# Antibody Fv design against the RlpA SPOR domain

The target was the SPOR domain of the endolytic peptidoglycan transglycosylase RlpA from Neisseria meningitidis serogroup A / serotype 4A.

Target sequence: VAENKDIFIDLKSFGTEHEAQAYLNQAAQNLASSASNPNLSVEKRRYEYVVKMGPFASQERAAEAEAQARGMVRAVLTAG

Starting Fv, with heavy (H:) and light (L:) chains each numbered sequentially: VH: QVQLQESGPGLVKPSETLSLTCTVSGFSIRSQEWHWVRQAPGKGLEWLGVIYSNGNPNYNTPFTSRLTISVDTSKNQFSLKLSSVTAADTAVYYCARSFLSGFDHWGQGTLVTVSS VL: EIVLTQSPDFQSVTPKEKVTITCRASQSVYSNLHWYQQKPDQSPKLLIKHASTLMSGIPSRFSGSGSGTDFTLTINSLEAEDAATYYCQQDKRIPYTFGQGTKLEIK

Backbone model:
């Protein structure tokens, strides 16, 4: 199995960097309680600014992180 | 495992209020976006509105005067009230979650019939 | 309000053929476009998020492409279990909207 250290998960797209950064800040607050606490970044593409999560070392690790983030209601309670 | 379950009366009389509750299990309601979506028999999906964890809602335009969505964090539930119903409001009603975009979890749906 | 128009409304398809469903938005949604599959008497199921990201557990014969106003869902080799209605949905702007649906049947 080949790993790609540049794997990211796209979250949402915006027309301006300001909108994307605002979304990133809100998403980071919502994810701060998760055990994975994944990095978020803004990428400028040809017609949009994309908030994305990563990098991850492989598709498998990216999928695990996304699943954890989507289910991390109890991350604060289990982080001890 | 996140699970959503709609509950409420399946029959509502015209001009009355349709009231449904979505019970969320396996997941805290506090940090997500919670939606109601409906589907009239044989028709497509129609987004009704969303409630955010801070208690603020947004409603689809035709429903702004009739629709209330609310959240009860102590019961891990959110609810829908649609007033002044007519036969046009007969539909299967779904609750759904959005987190990191996309409706990734849906309830099984509940049919509500508006009839005399 | 952003109107999503799918094409075709209905298609009868031979197994193993390639199926293409399109979704056109009345204004740009960037890549904020998602695809759902709904089988009879079931809830919708998220297949593809953010134009092209396949959800975990969805067969690789499904793919999505596009950005802006023109989007495509492709089923590379149709299987009998793919008979369903498919919806596109945008979350770029409130109110969120769905396309009218595309029903696929097996010949």

All structures and binding changes came from computed predictions, not measurements.

## CDR-H3 and CDR-L3

The first mutant combined H:arginine 97 to tryptophan, H:leucine 100 to tyrosine and L:aspartate 91 to glutamate. Both heavy residues had touched target Arg70, H:Leu100 also met target Leu11, and the L:Asp91 backbone hydrogen-bonded to target Lys12. For predicted binding, the combination was strongly detrimental, so the starting design stayed the incumbent (the best so far). No reliable pose emerged, and no single edit could be blamed.

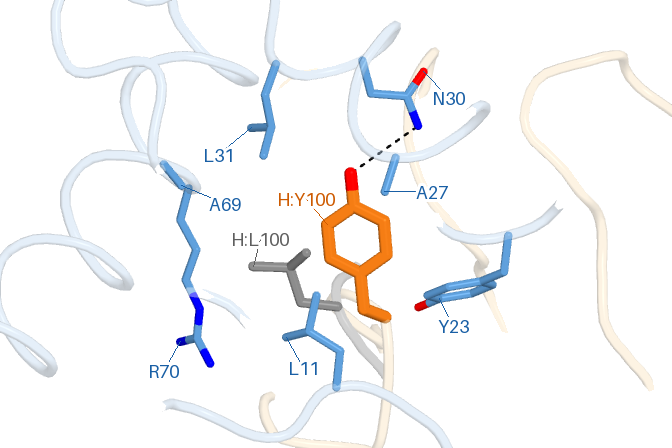
H:leucine 100 to tyrosine, with the old side chain gray, the new one orange, and target residues including Leu11, Leu31 and Arg70 blue. Each close-up shows one of several predicted models, with close polar atoms joined by dashes; the description keeps to bonds found in a majority of the models.

H:glycine 102 to alanine added a methyl group at a position without steady target contact. In this mutant, the modelled bond with the target was weaker than in the incumbent. H:Phe99 and H:Leu100 lost their backbone hydrogen bonds to target Arg70, although others formed to target Tyr23 and Arg74. Glycine may have permitted a loop shape that suited Arg70.

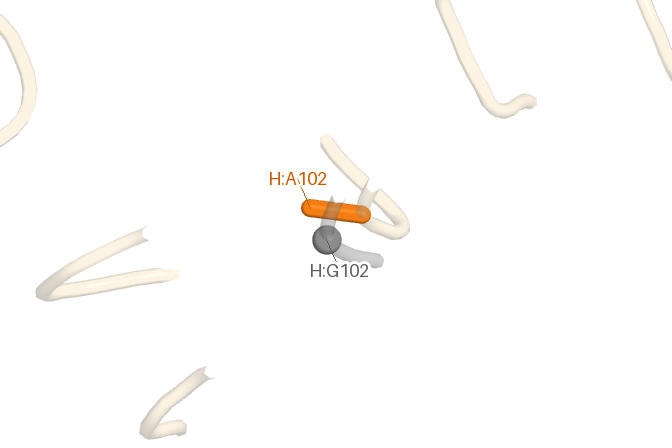
H:glycine 102 to alanine, with no target residue near enough to draw.

L:aspartate 91 to glutamine was evaluated next, where the backbone had bonded to target Lys12. The result was a looser predicted binder than the incumbent. Glutamine only grazed that lysine, suggesting that the negative charge had helped hold it close.

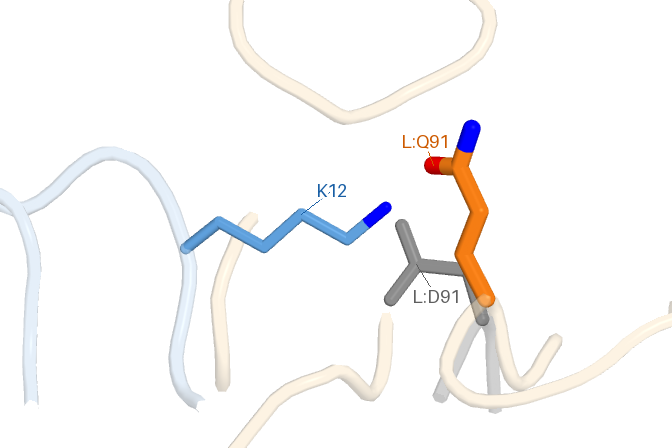
L:aspartate 91 to glutamine, with target Lys12.

H:proline 57 to threonine, H:serine 101 to threonine and H:aspartate 104 to tryptophan came together. The proline had no steady contact, the serine hydrogen-bonded to target Leu11 and Arg70, and the aspartate formed a salt bridge with that arginine. For predicted binding, the set was slightly beneficial, and it became the incumbent. H:Thr101 kept both bonds and added packing against target Lys12, while H:Trp104 lay against target Glu66, Arg70 and Met72. Broader packing may have offset the lost salt bridge.

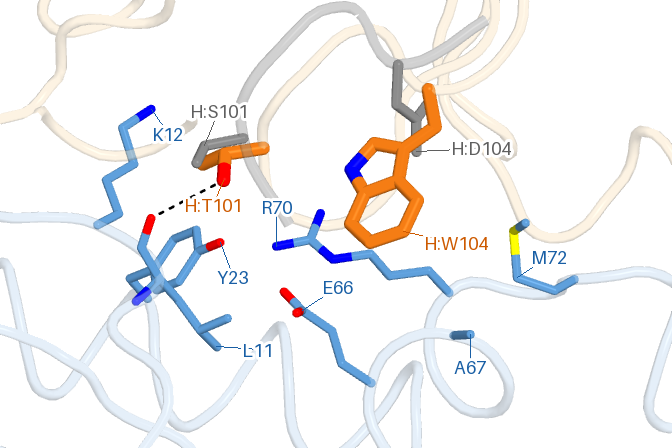
H:serine 101 to threonine and H:aspartate 104 to tryptophan, with target Lys12, Glu66, Arg70 and Met72.

## CDR-H3 and the light-chain face

The next mutant carried H:tryptophan 104 to histidine, L:tyrosine 30 to lysine and L:histidine 50 to tyrosine. On the target, the tryptophan had covered the Arg70 patch, the tyrosine Phe14, Gly15 and Glu48, and the histidine Asp10 through Ser13 plus Val50. Its computed bond was far weaker than the incumbent's. Without a dependable pose, the contacts offered no explanation.

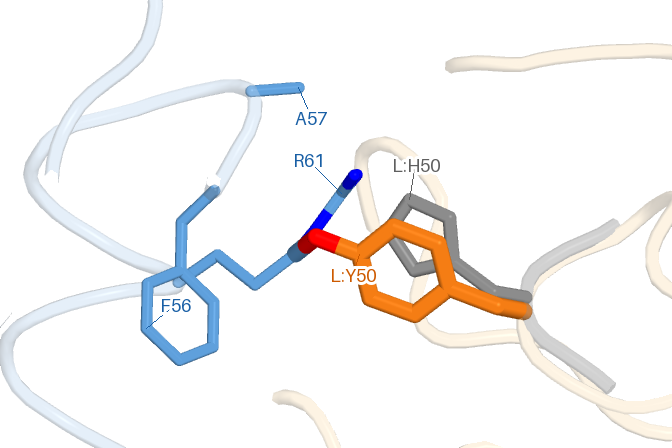
L:histidine 50 to tyrosine, with the old binder overlaid on the new pose near target Phe56, Ala57 and Arg61.

L:methionine 55 to leucine altered a CDR-L2 residue with no consistent target contact. The result was a slightly tighter predicted binder and was carried forward. Leucine made no steady contact either, leaving the gain unexplained.

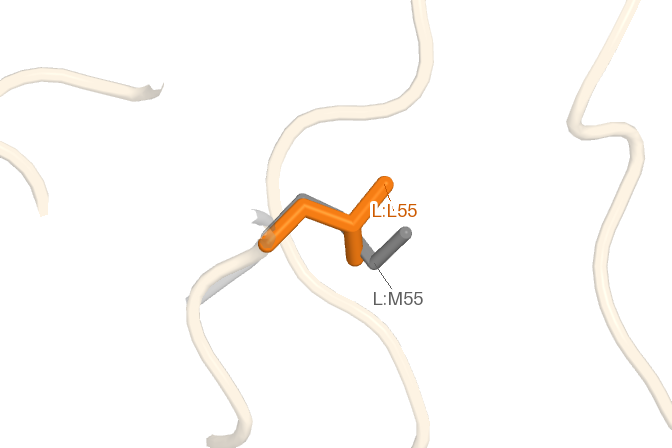
L:methionine 55 to leucine, with no target residue in drawing range.

H:threonine 101 to arginine replaced a residue that touched target Leu11, Lys12 and Arg70. For modelled binding, the edit was severely detrimental. No trustworthy pose was found; a long, positive side chain was probably unwelcome beside two positive target residues.

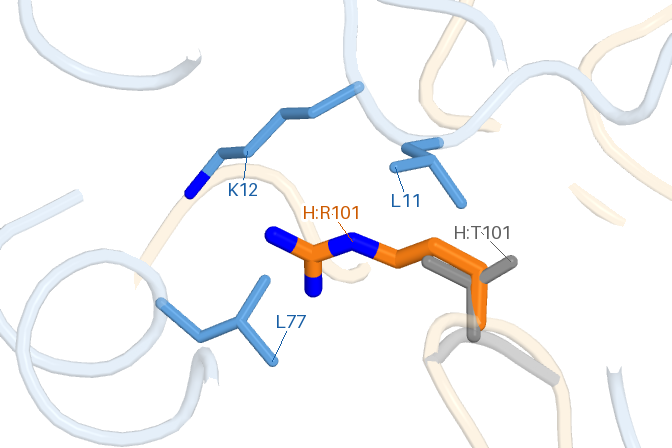
H:threonine 101 to arginine, with the old binder overlaid on the new pose near target Leu11, Lys12 and Leu77.

H:threonine 101 to serine removed a methyl group from the same site. The predicted bond was about as strong as in the incumbent, which was retained. Serine kept both hydrogen bonds but lost the packing on target Lys12, which apparently mattered little.

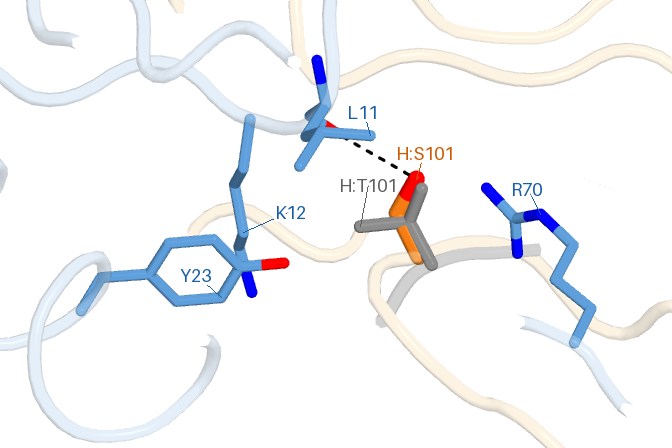
H:threonine 101 to serine, with target Leu11, Lys12, Tyr23 and Arg70.

H:leucine 100 to valine and L:asparagine 32 to glutamate were then combined with H:threonine 101 to serine. The leucine had contacted target Leu11, Tyr23, Ala27 and Arg70, and the asparagine hydrogen-bonded to the target Ser13 backbone. The mutant was predicted to be a far looser binder. Its pose was uncertain, but since serine alone was tolerated, suspicion fell on the other two edits.

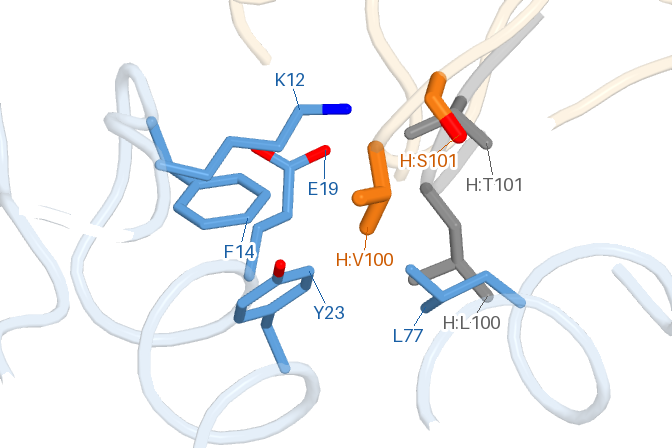
H:leucine 100 to valine and H:threonine 101 to serine, with the old binder overlaid on the new pose near target Lys12, Phe14 and Tyr23.

## Around target Arg70

H:phenylalanine 99 to leucine removed a ring that rested on target Asn30, Leu31, Ala69 and Arg70. For predicted binding, this was detrimental. Leucine touched only target Asn30 and Met72, and the backbone bond to Arg70 disappeared. The ring was probably better able to span the two target helices.

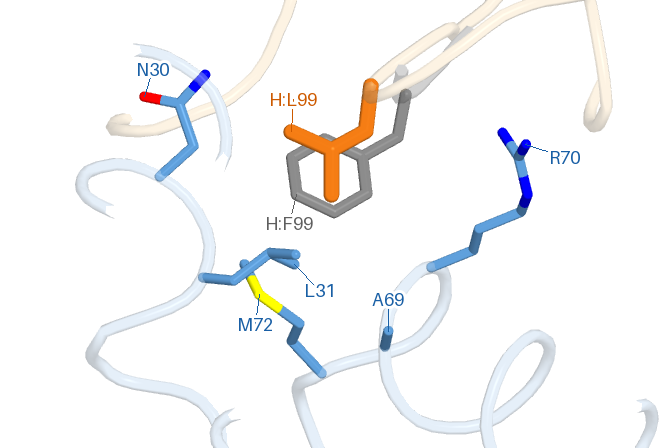
H:phenylalanine 99 to leucine, with target Asn30, Leu31, Ala69, Arg70 and Met72.

H:tryptophan 104 to aspartate restored the starting residue where the indole had met target Glu66, Arg70 and Met72. The modelled bond was weaker than in the incumbent. The salt bridge to Arg70 returned but the other two contacts went, suggesting that coverage was worth more than charge pairing.

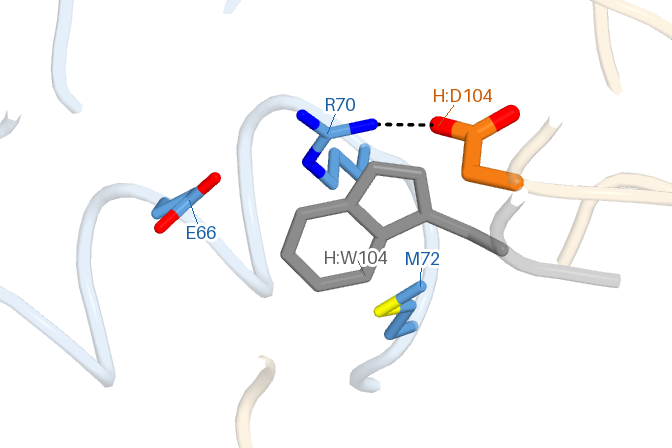
H:tryptophan 104 to aspartate, with target Glu66, Arg70 and Met72.

Another mutant joined H:tryptophan 104 to aspartate with H:asparagine 56 to isoleucine and L:asparagine 32 to glutamate. H:Asn56 had no steady contact, whereas L:Asn32 held target Ser13. The result was a much looser predicted binder, with no settled pose. Both mutants containing L:Glu32 had fared badly, although that edit was never isolated.

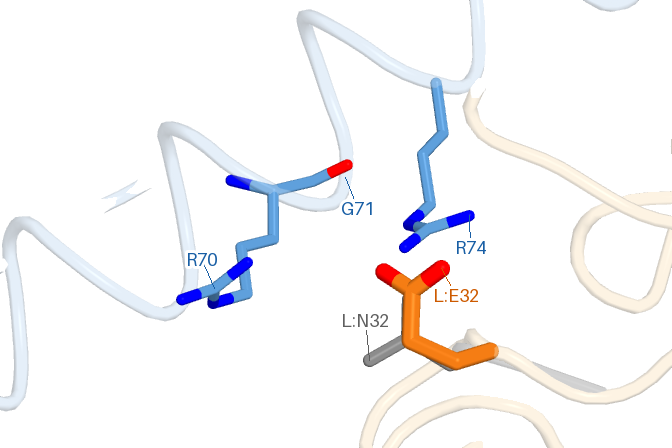
L:asparagine 32 to glutamate, with the old binder overlaid on the new pose near target Arg70, Gly71 and Arg74.

## Along the target strands

L:histidine 50 to tyrosine was tried alone. The histidine had packed against target Asp10, Leu11, Lys12 and Val50 and hydrogen-bonded to Ser13. For computed binding, the edit was highly detrimental. No reliable pose remained; the larger ring may have been unable to fit against the strand and preserve that bond.

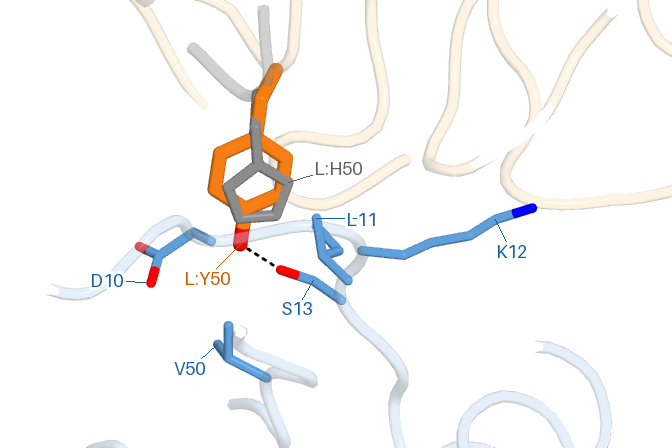
L:histidine 50 to tyrosine, with target Asp10 through Ser13 and Val50.

L:serine 31 to glutamine lengthened a residue that bonded to target Glu48 through both backbone and side chain. In this mutant, predicted binding was far weaker than in the incumbent. The pose was unresolved, but making both hydrogen bonds plausibly required a short side chain.

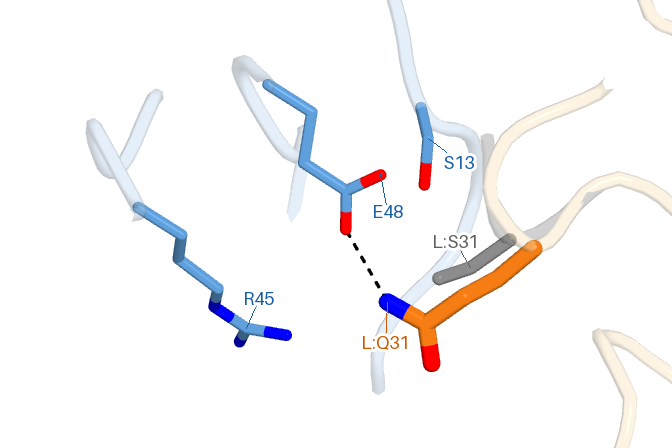
L:serine 31 to glutamine, with target Ser13, Arg45 and Glu48.

H:threonine 101 to methionine, L:lysine 49 to arginine and L:aspartate 91 to glutamine were evaluated together. The threonine and aspartate had both contacted target Lys12, while the framework lysine bonded to the target Asp10 backbone and paired with Glu66. The result was a slightly looser predicted binder. L:Arg49 and L:Gln91 kept their predecessors' contacts, but H:Met101, lacking a hydroxyl, lost the bond to target Leu11, which may have contributed.

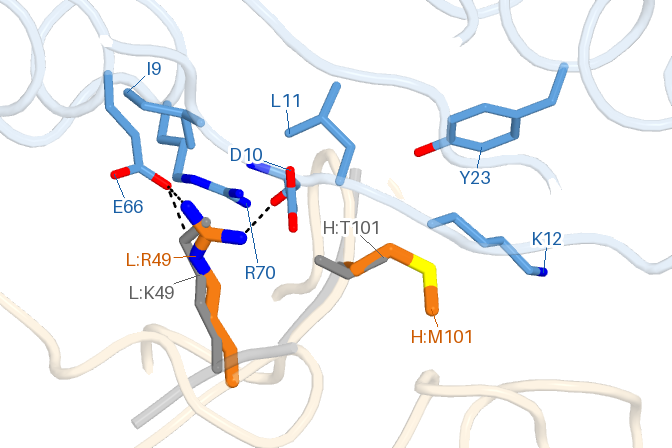
L:lysine 49 to arginine and H:threonine 101 to methionine, with target Asp10, Leu11, Lys12, Glu66 and Arg70.

## The rim and the target helices

H:serine 31 to asparagine changed a CDR-H1 residue without steady target contact. For predicted binding, the edit was beneficial, and it joined the incumbent. Asparagine only brushed target Asn30, while the H:Leu100 backbone switched its hydrogen bond from target Tyr23 to Arg70. These small shifts did not clearly explain the gain.

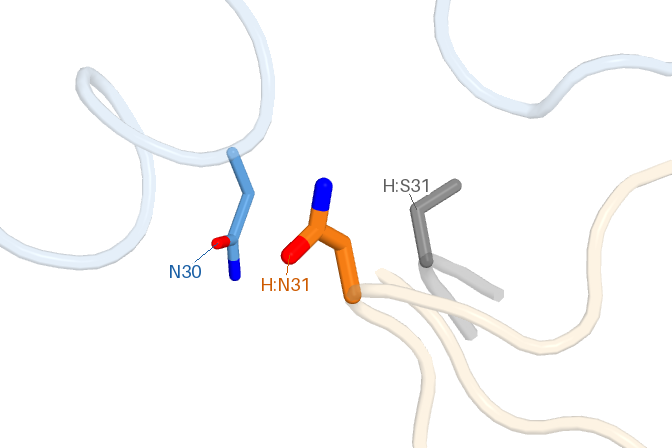
H:serine 31 to asparagine, with target Asn30.

L:serine 56 to glutamine extended another residue that lacked a regular target partner. The expected bond was about as strong as in the incumbent, so the edit was not kept. Glutamine reached target Ala63, but gains and losses elsewhere may have balanced out.

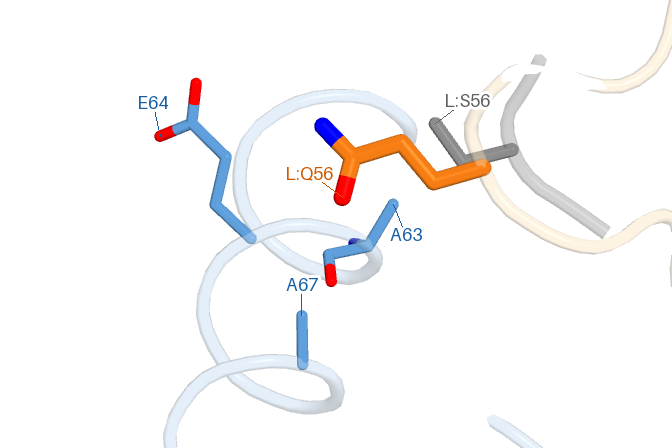
L:serine 56 to glutamine, with target Ala63, Glu64 and Ala67.

H:tryptophan 104 to aspartate was evaluated again, now alongside H:Asn31, removing the ring from target Glu66, Arg70 and Met72. The mutant was a far looser predicted binder than the incumbent. Aspartate again engaged only Arg70, and the salt bridge apparently could not replace the wider packing.

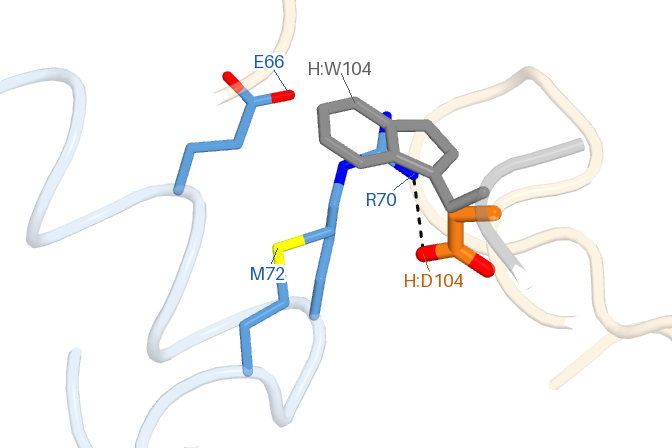
H:tryptophan 104 to aspartate, beside target Glu66, Arg70 and Met72.

H:tryptophan 104 to lysine put a positive charge at the same patch. For modelled binding, this was strongly detrimental. Lysine touched only target Arg70 and made no salt bridge with Glu66. With either charge disfavored, the indole's broad surface was the likely advantage.

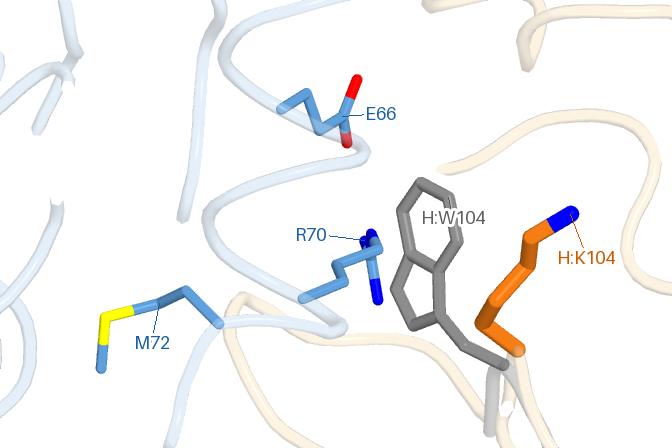
H:tryptophan 104 to lysine, with target Glu66, Arg70 and Met72.

## The whole interface

The best design carried H:serine 31 to asparagine, H:proline 57 to threonine, H:serine 101 to threonine, H:aspartate 104 to tryptophan and L:methionine 55 to leucine. Its predicted binding was far better than the starting design's, with moderate confidence in the modelled interface.

Final Fv: VH: QVQLQESGPGLVKPSETLSLTCTVSGFSIRNQEWHWVRQAPGKGLEWLGVIYSNGNTNYNTPFTSRLTISVDTSKNQFSLKLSSVTAADTAVYYCARSFLTGFWHWGQGTLVTVSS VL: EIVLTQSPDFQSVTPKEKVTITCRASQSVYSNLHWYQQKPDQSPKLLIKHASTLLSGIPSRFSGSGSGTDFTLTINSLEAEDAATYYCQQDKRIPYTFGQGTKLEIK

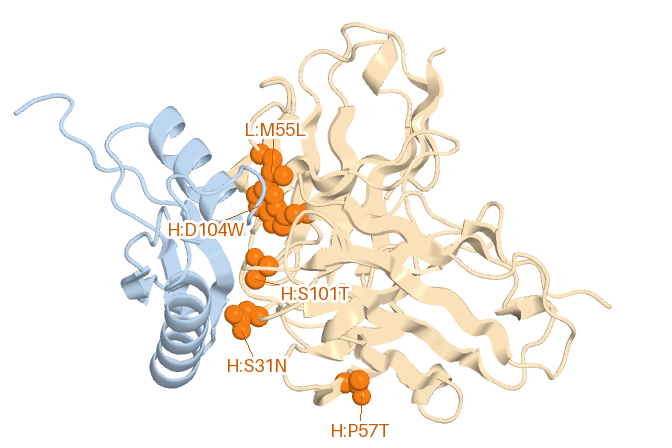
The final complex, with the target pale blue, the binder pale orange and side chains that differ from the start as orange spheres.

Around target Arg70, the predictions favored backbone hydrogen bonds from CDR-H3, flanked by aromatic packing from H:Phe99 and H:Trp104. They preferred a small hydroxyl side chain at H:101 and glycine at H:102. H:Arg97 and H:Leu100 also held Arg70, but were changed only in combinations.

Along the target strands, the predictions favored compact polar residues: L:Ser31 for target Glu48, L:His50 and probably L:Asn32 for target Ser13, and acidic L:Asp91 near target Lys12. H:Asn31 and L:Leu55 helped despite little or no direct contact. The edits to avoid, by these predictions, were aspartate or lysine at H:104, arginine at H:101, loss of the ring at H:99, and larger side chains at H:102, L:31 and L:50.